Engineer: The target is an HTH iclR-type domain-containing protein from a Candidatus Aenigmatarchaeota archaeon, with the sequence: MEKSKRPSFYKNTSENVLKIFDVLKKARDEDGSYLTVSEISRRSGLHRWTVSRTIDMYMSQFLDVVMPEELEHVGVKIKLVRLSDPGIKKDAVLRSIRIKI

The starting binder is a 124-residue nanobody: QVQLQESGGGLVQAGGSLRLSCATSTHNLSEYIFAWFRQAPGKEREFVAVLFPSGDDTDYANSVKNRFTISRDNAKNTVYLQMNSLKPEDTAVYYCAAIRIEPRRNPPPTSLNWGQGTQVTVSS

Modelled complex:
Amino acid sequence: MEKSKRPSFYKNTSENVLKIFDVLKKARDEDGSYLTVSEISRRSGLHRWTVSRTIDMYMSQFLDVVMPEELEHVGVKIKLVRLSDPGIKKDAVLRSIRIKI
Amino acid sequence: QVQLQESGGGLVQAGGSLRLSCATSTHNLSEYIFAWFRQAPGKEREFVAVLFPSGDDTDYANSVKNRFTISRDNAKNTVYLQMNSLKPEDTAVYYCAAIRIEPRRNPPPTSLNWGQGTQVTVSS
Repeated sequence: MEKSKRPSFYKNTSENVLKIFDVLKKARDEDGSYLTVSEISRRSGLHRWTVSRTIDMYMSQFLDVVMPEELEHVGVKIKLVRLSDPGIKKDAVLRSIRIKI
Repeated sequence: QVQLQESGGGLVQAGGSLRLSCATSTHNLSEYIFAWFRQAPGKEREFVAVLFPSGDDTDYANSVKNRFTISRDNAKNTVYLQMNSLKPEDTAVYYCAAIRIEPRRNPPPTSLNWGQGTQVTVSS
């Protein structure tokens, strides 16, 4: 008996989106704090590069993203992220992912 | 406009320790990024440490990494800088700074909000 070699690109992307969403939703509900990409990486178990790419390509319309310019001038370059609305549902985020067949 | 008041500076021998405090007027530290900066005589203000809104994520200048720790106490609305293994080159006025996190487009011109500073002097 032989299983498929790999999940589809859509399934992997959807899994990454869900992991990131769950981290952001929990933080939004607890105290509304923004998280860094590094913190999302630690909490989700995803690599930092995967987190940044997934956010930028598939989730940006649901997120508040802040890059403080004041800190860039002193050598701290950081991206801070949260769900823009605590009422955003994961189904809405998943539906926004479109993959051609 | 969060108000910031530093304390805990003083004179200390090389190899010693000090803890700086930054009392804040906010009741929600998670709305802010907090940072410590320092300025030695005749030099520009330089970054020391930053604490991001979650309270669990931080960053440090290379010159202080593994010697200094930024932290906070939400119940006291206070941010700290624990300074260990102090060196004469750590001598400076230390400033607490804050930025409120705003999700909107280009923020209004937001300079860092600064405290008045506290002097740290490390004798050799």

Where does it sit?

Analyst: On a nonpolar patch including target Pro68, Leu71, Ile78 and Leu80, flanked by Glu39, Arg43 and Glu70. All structures and binding outcomes here are computed, not measured. Numbering is sequential along each chain, with no antibody scheme.

Engineer: Rate threonine in place of the binder's Ile99, with valine in place of Thr110.

Analyst: Very harmful, by prediction. In CDR3, Ile99 rests against target Glu70 and Leu71, while Thr110 grazes Glu70. The variant has no reliable pose. Lost nonpolar surface at 99 may be responsible, but the pair cannot establish that.

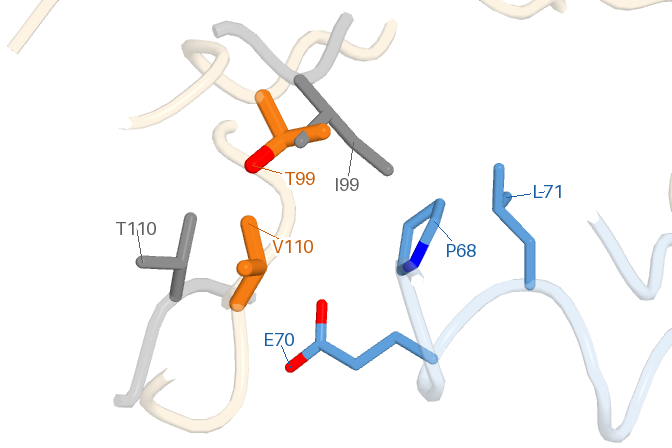
Threonine in place of Ile99 and valine in place of Thr110 near target Pro68, Glu70 and Leu71, with old side chains gray, new ones orange and target residues blue. In every panel, a dashed line is a polar contact in that particular model; the text counts only contacts that most of the models share.

Engineer: Would arginine in place of Phe52 make a stronger or weaker binder?

Analyst: Much weaker, as modelled. This CDR2 ring covers target Thr36 and Ile78, and arginine yields no convincing complex. A charge probably suits that partly nonpolar surface poorly.

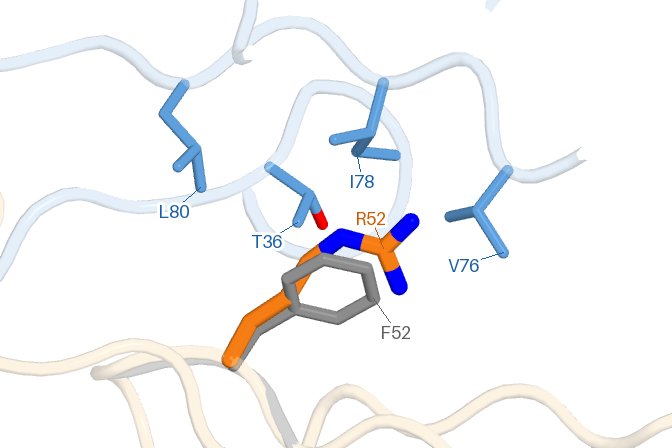
Arginine in place of Phe52, overlaid on the earlier pose, near target Thr36 and Ile78.

Engineer: How do phenylalanine in place of Ile99 and isoleucine in place of Pro103 affect the bound state?

Analyst: It is predicted to be destabilised. Phe99 exchanges target Glu70 for Pro68, keeping Leu71. Where Pro103 only skims the target, Ile103 meets Ser33 and Tyr34, hydrogen-bonding backbone to backbone with the latter. But the pose shifts, separating binder Ile33 from target Pro68 and Leu80, and binder Phe47 from target Val74. Those losses may outweigh the gains.

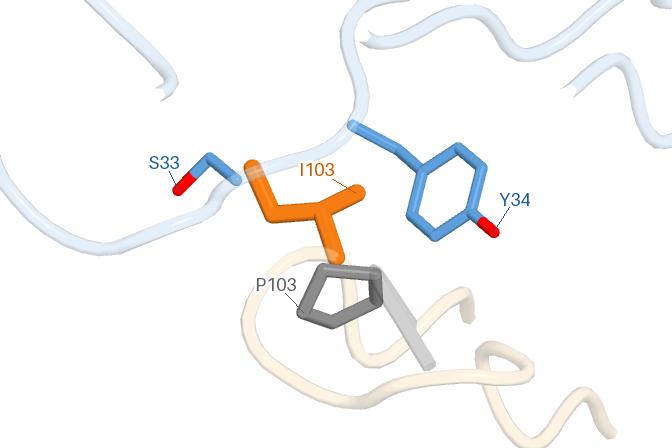
Isoleucine in place of Pro103 near target Ser33 and Tyr34, with the old binder overlaid on the new pose.

Engineer: With valine in place of Ile33, does the binder become less sticky?

Analyst: No, it is predicted to be stickier. This CDR1 residue moves from target Pro68 and Leu80 to Leu71, although framework Phe47 loses target Val74. The shorter side chain may seat more comfortably on the patch. This variant becomes the parent sequence, the basis for subsequent substitutions.

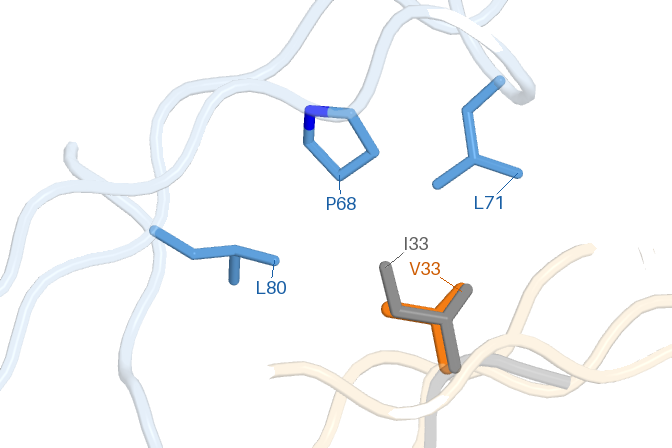
Valine in place of Ile33 near target Pro68, Leu71 and Leu80.

Engineer: Is isoleucine in place of Pro53 an improvement?

Analyst: No, a predicted regression. Pro53 in CDR2 brushes target Ser33, Tyr34 and Leu80, whereas isoleucine finds no lasting contact in a changed pose. Proline's rigidity may help shape the loop.

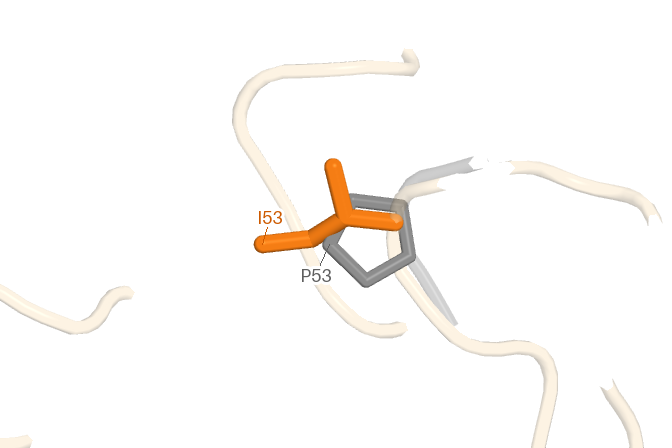
Isoleucine in place of Pro53, with the old binder overlaid on the new pose.

Engineer: Rate lysine in place of Ile99, isoleucine in place of Thr110 and aspartate in place of Leu112.

Analyst: Very harmful, in the model. Lys99 forms a salt bridge with target Glu70, but both it and binder Val33 lose target Leu71. CDR3 positions 110 and 112 disengage from Glu70. An ion pair apparently cannot repay the lost packing.

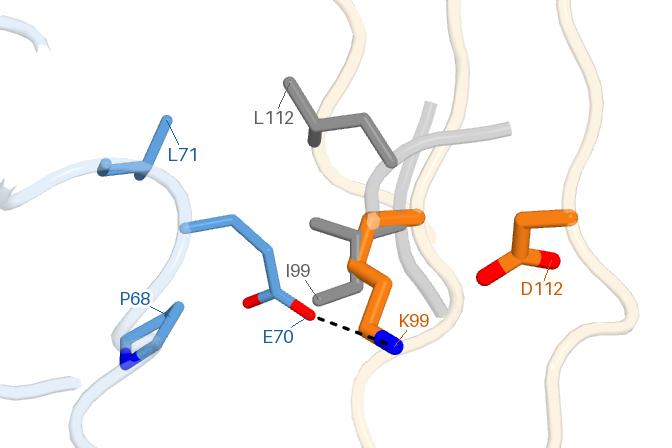
Lysine in place of Ile99 and aspartate in place of Leu112 near target Glu70 and Leu71.

Engineer: Would tryptophan in place of Ile101 strengthen or weaken binding?

Analyst: It is expected to weaken it greatly. Ile101 in CDR3 nestles among target Tyr34, Val66 and Leu80. Tryptophan meets Thr36, Ile78 and Leu80 in another pose, suggesting it is too bulky for the original niche.

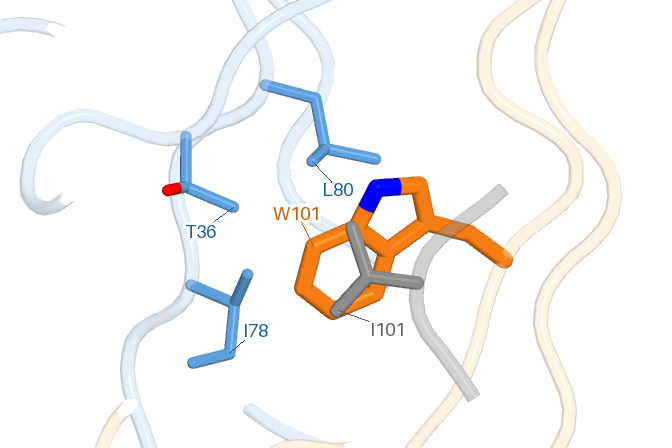
Tryptophan in place of Ile101 near target Thr36, Ile78 and Leu80, with the old binder overlaid on the new pose.

Engineer: What happens to the bound state with asparagine in place of Ser30, valine in place of Ser54 and valine in place of Ile101?

Analyst: The modelled state is severely destabilised, with no dependable pose. In the parent sequence, Ser30 in CDR1 and Ser54 in CDR2 only graze the region around target Ser33. Trimming the well-packed Ile101 is a plausible cause, but the three effects are inseparable.

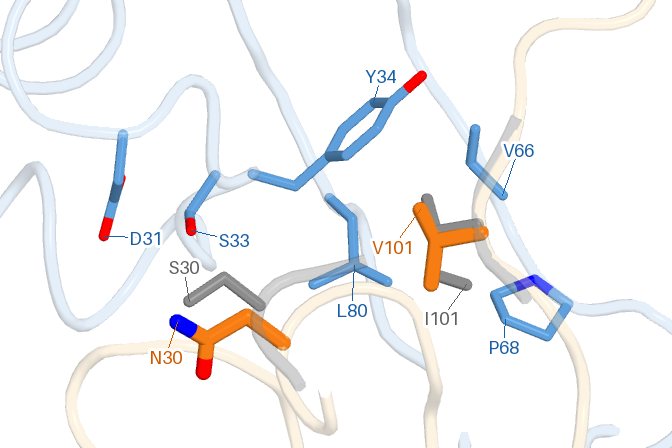
Valine in place of Ile101 and asparagine in place of Ser30 near target Asp31, Tyr34, Val66 and Leu80.

Engineer: Do tyrosine in place of Val33 and leucine in place of Val50 make it less sticky?

Analyst: No, about equally sticky, by prediction. In a different pose, position 33 trades target Leu71 for Ile78, and the previously unengaged position 50 in CDR2 reaches target Val76 and Ile78. Gains and losses may cancel, and the parent sequence stays.

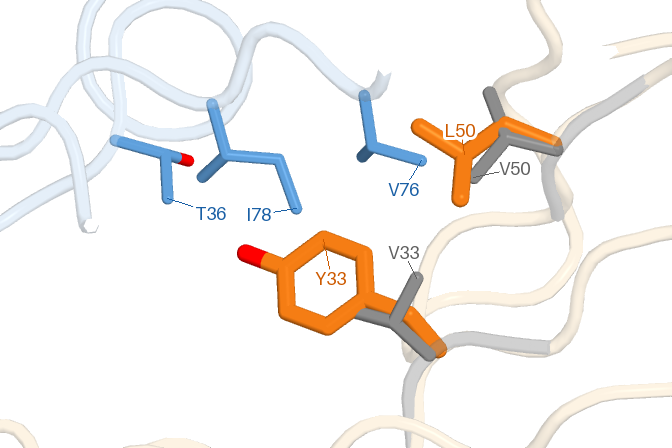
Tyrosine in place of Val33 and leucine in place of Val50 near target Val76 and Ile78, with the old binder overlaid on the new pose.

Engineer: Does valine in place of Thr110, alone, improve binding?

Analyst: No, computed binding is neither better nor worse. A glancing contact with target Glu70 gives way to packing against Pro68 and Leu71 in an altered pose. This points to Thr99 as the trouble in the earlier pair, though the parent sequence differs.

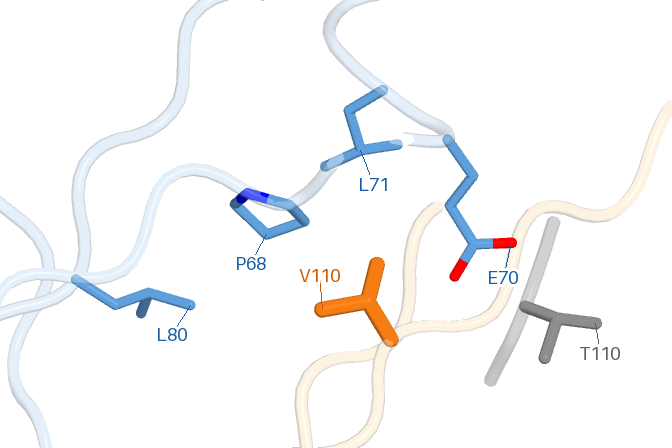
Valine in place of Thr110 near target Pro68, Glu70 and Leu71, with the old binder overlaid on the new pose.

Engineer: Rate threonine in place of Ile101.

Analyst: Very harmful, the prediction says, and no credible pose emerges. Threonine is smaller and more polar, so it probably cannot fill isoleucine's hydrophobic seat among target Tyr34, Val66 and Leu80.

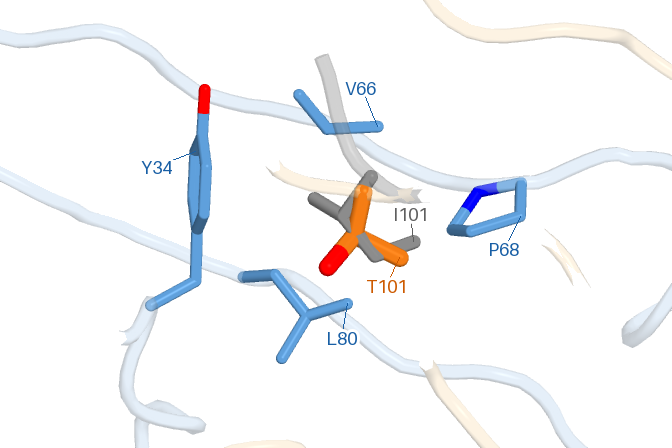
Threonine in place of Ile101, overlaid on the earlier pose, near target Tyr34, Val66 and Leu80.

Engineer: With methionine in place of Phe52 and threonine in place of Asp56, is the binder stronger or weaker?

Analyst: Stronger, as predicted. Met52 keeps target Thr36 and Ile78 but gives up Val76, and binder Val33 also reaches Ile78. CDR2 position 56 swaps a salt bridge with target Arg43 for a hydrogen bond to Glu39. Flexible packing or less negative charge near Glu39 could explain it. Both substitutions enter the parent sequence.

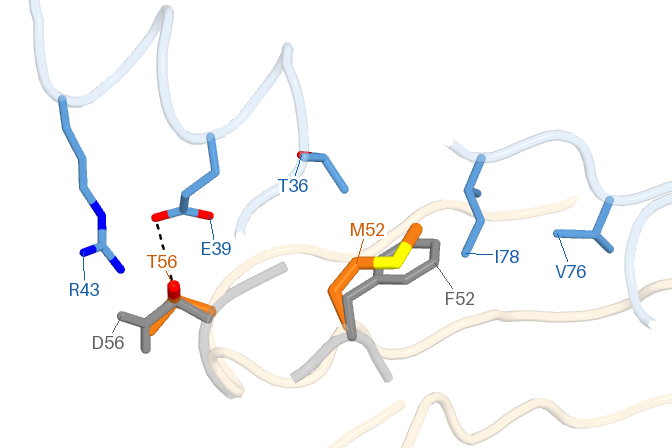
Methionine in place of Phe52 and threonine in place of Asp56 near target Thr36, Glu39, Arg43 and Ile78.

Engineer: How does glutamine in place of Ser54 affect the bound state?

Analyst: It is strongly destabilised in the prediction. Serine only skims the target, while glutamine hydrogen-bonds to target Ser33 and Arg43 and leans on Leu35. Binder Val33 loses target Leu71, but other packing appears, so the contacts do not readily explain the drop.

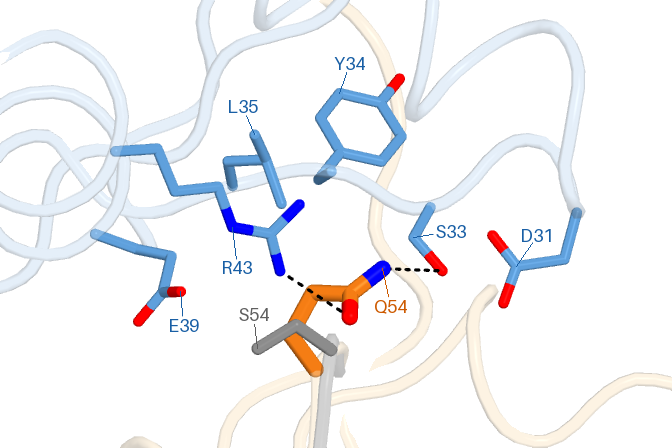
Glutamine in place of Ser54 near target Ser33, Leu35 and Arg43.

Engineer: Is the binder less sticky with isoleucine in place of Leu112?

Analyst: No, its expected stickiness is similar. Both isomers cover target Leu71 and Val74, which may be what matters, and isoleucine adds Glu70. Leucine stays.

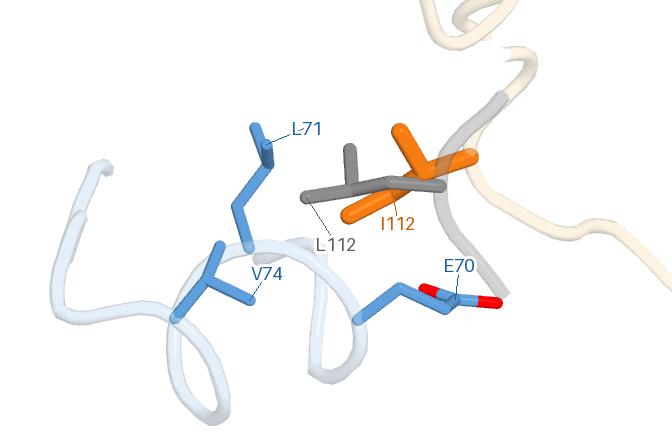
Isoleucine in place of Leu112 near target Glu70, Leu71 and Val74.

Engineer: Are glycine in place of Pro107 and serine in place of Thr110 an improvement?

Analyst: No, modelled binding is about level, and neither is kept. CDR3 position 107 has no persistent contact either way. Thr110 now hydrogen-bonds to target Glu70, which serine merely brushes, so that bond seems dispensable.

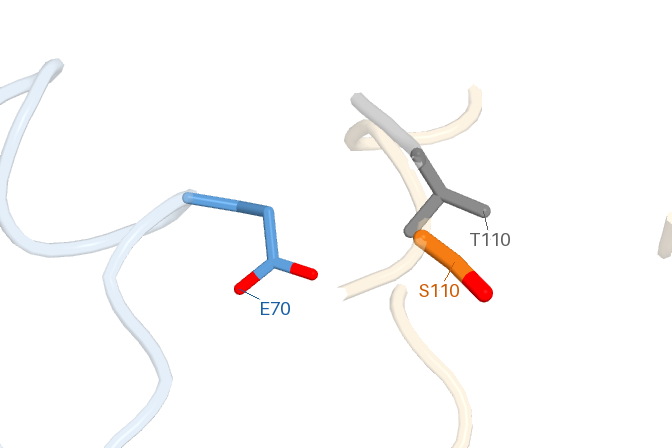
Serine in place of Thr110 near target Glu70.

Engineer: Rate lysine in place of Asn28, leucine in place of Ile99 and glycine in place of Pro107.

Analyst: Beneficial, by prediction. Leu99 retains target Glu70 and Leu71 and adds Pro68. Position 28 in CDR1 and position 107 hold no regular contact before or after. Leucine's different branching may fit the patch better, though its effect is not isolated. All three join the parent sequence.

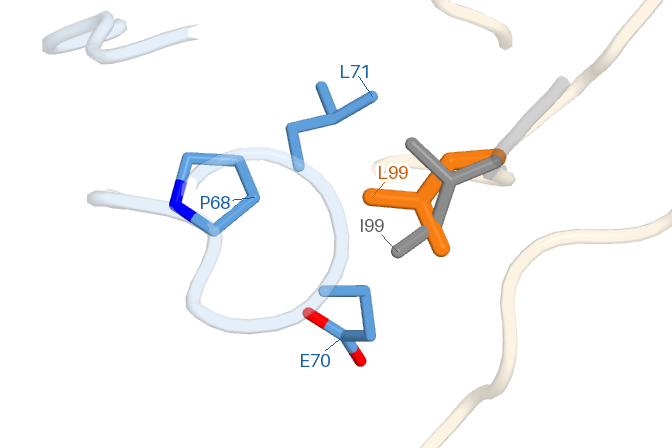
Leucine in place of Ile99 near target Pro68, Glu70 and Leu71.

Engineer: Would valine in place of Glu102, with serine in place of Thr110, be stronger or weaker?

Analyst: Neither; predicted binding is comparable. CDR3 position 102 lightly touches target Tyr34 and Val66 with either side chain, and serine again forfeits the hydrogen bond to target Glu70. The parent sequence stands.

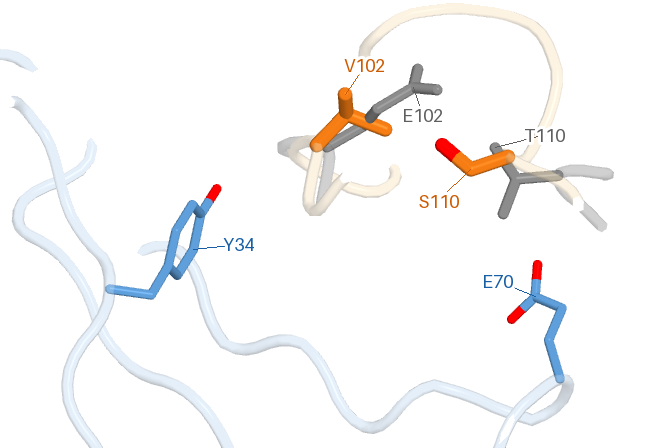
Valine in place of Glu102 and serine in place of Thr110 near target Tyr34 and Glu70.

Engineer: How would you characterise the bound state with only valine in place of Glu102?

Analyst: Essentially unaltered, as computed. Contact with target Tyr34 and Val66 remains marginal, suggesting the charge matters little here. Glutamate stays.

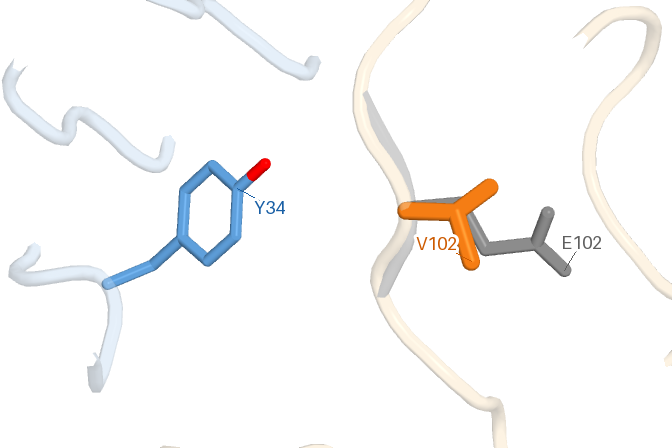
Valine in place of Glu102 near target Tyr34.

Engineer: With valine in place of Met52 and asparagine in place of Asp57, is it less sticky?

Analyst: Yes, far less, in the model. Val52 keeps target Thr36 but trades Ile78 for Leu80. Asn57 in CDR2 preserves the hydrogen bond to target Thr36 and removes a like charge beside Glu39. That looks benign, so valine's short reach is the likelier, though unproven, cause.

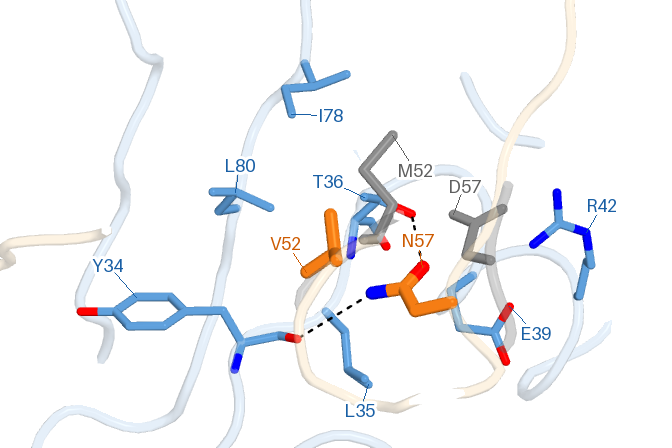
Valine in place of Met52 and asparagine in place of Asp57 near target Thr36, Glu39, Ile78 and Leu80.

Engineer: Which design comes out best?

Analyst: The one carrying Lys28, Val33, Met52, Thr56, Leu99 and Gly107. It has a confidently modelled interface and is predicted to bind far better than the start: QVQLQESGGGLVQAGGSLRLSCATSTHKLSEYVFAWFRQAPGKEREFVAVLMPSGTDTDYANSVKNRFTISRDNAKNTVYLQMNSLKPEDTAVYYCAALRIEPRRNGPPTSLNWGQGTQVTVSS

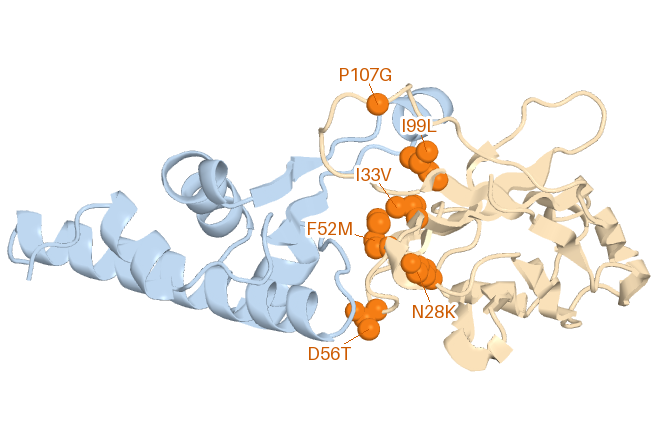
The final complex, with the target pale blue, the binder pale orange and side chains that differ from the start as orange spheres.

Engineer: What does this target want from a binder?

Analyst: The predictions favor medium-sized nonpolar side chains at the core: binder Ile101 against target Tyr34, Val66 and Leu80; binder Leu99 against Pro68 and Leu71; binder Val33 against Leu71 and Ile78; and binder Met52 against Thr36 and Ile78. Leucine or isoleucine serves at 112, while framework Phe37 and Phe47 cover target Val74 and Val76.

At the rim, they favor keeping binder Pro53 and short polar side chains, with Ser54 and Thr56 hydrogen-bonding to target Glu39, and Asp57 to target Thr36. They argue against bulk or polarity at 101, arginine at 52 and glutamine at 54 and, less certainly, against polar or aromatic residues at 99. Extra hydrogen bonds or salt bridges alone do not ensure better predicted binding.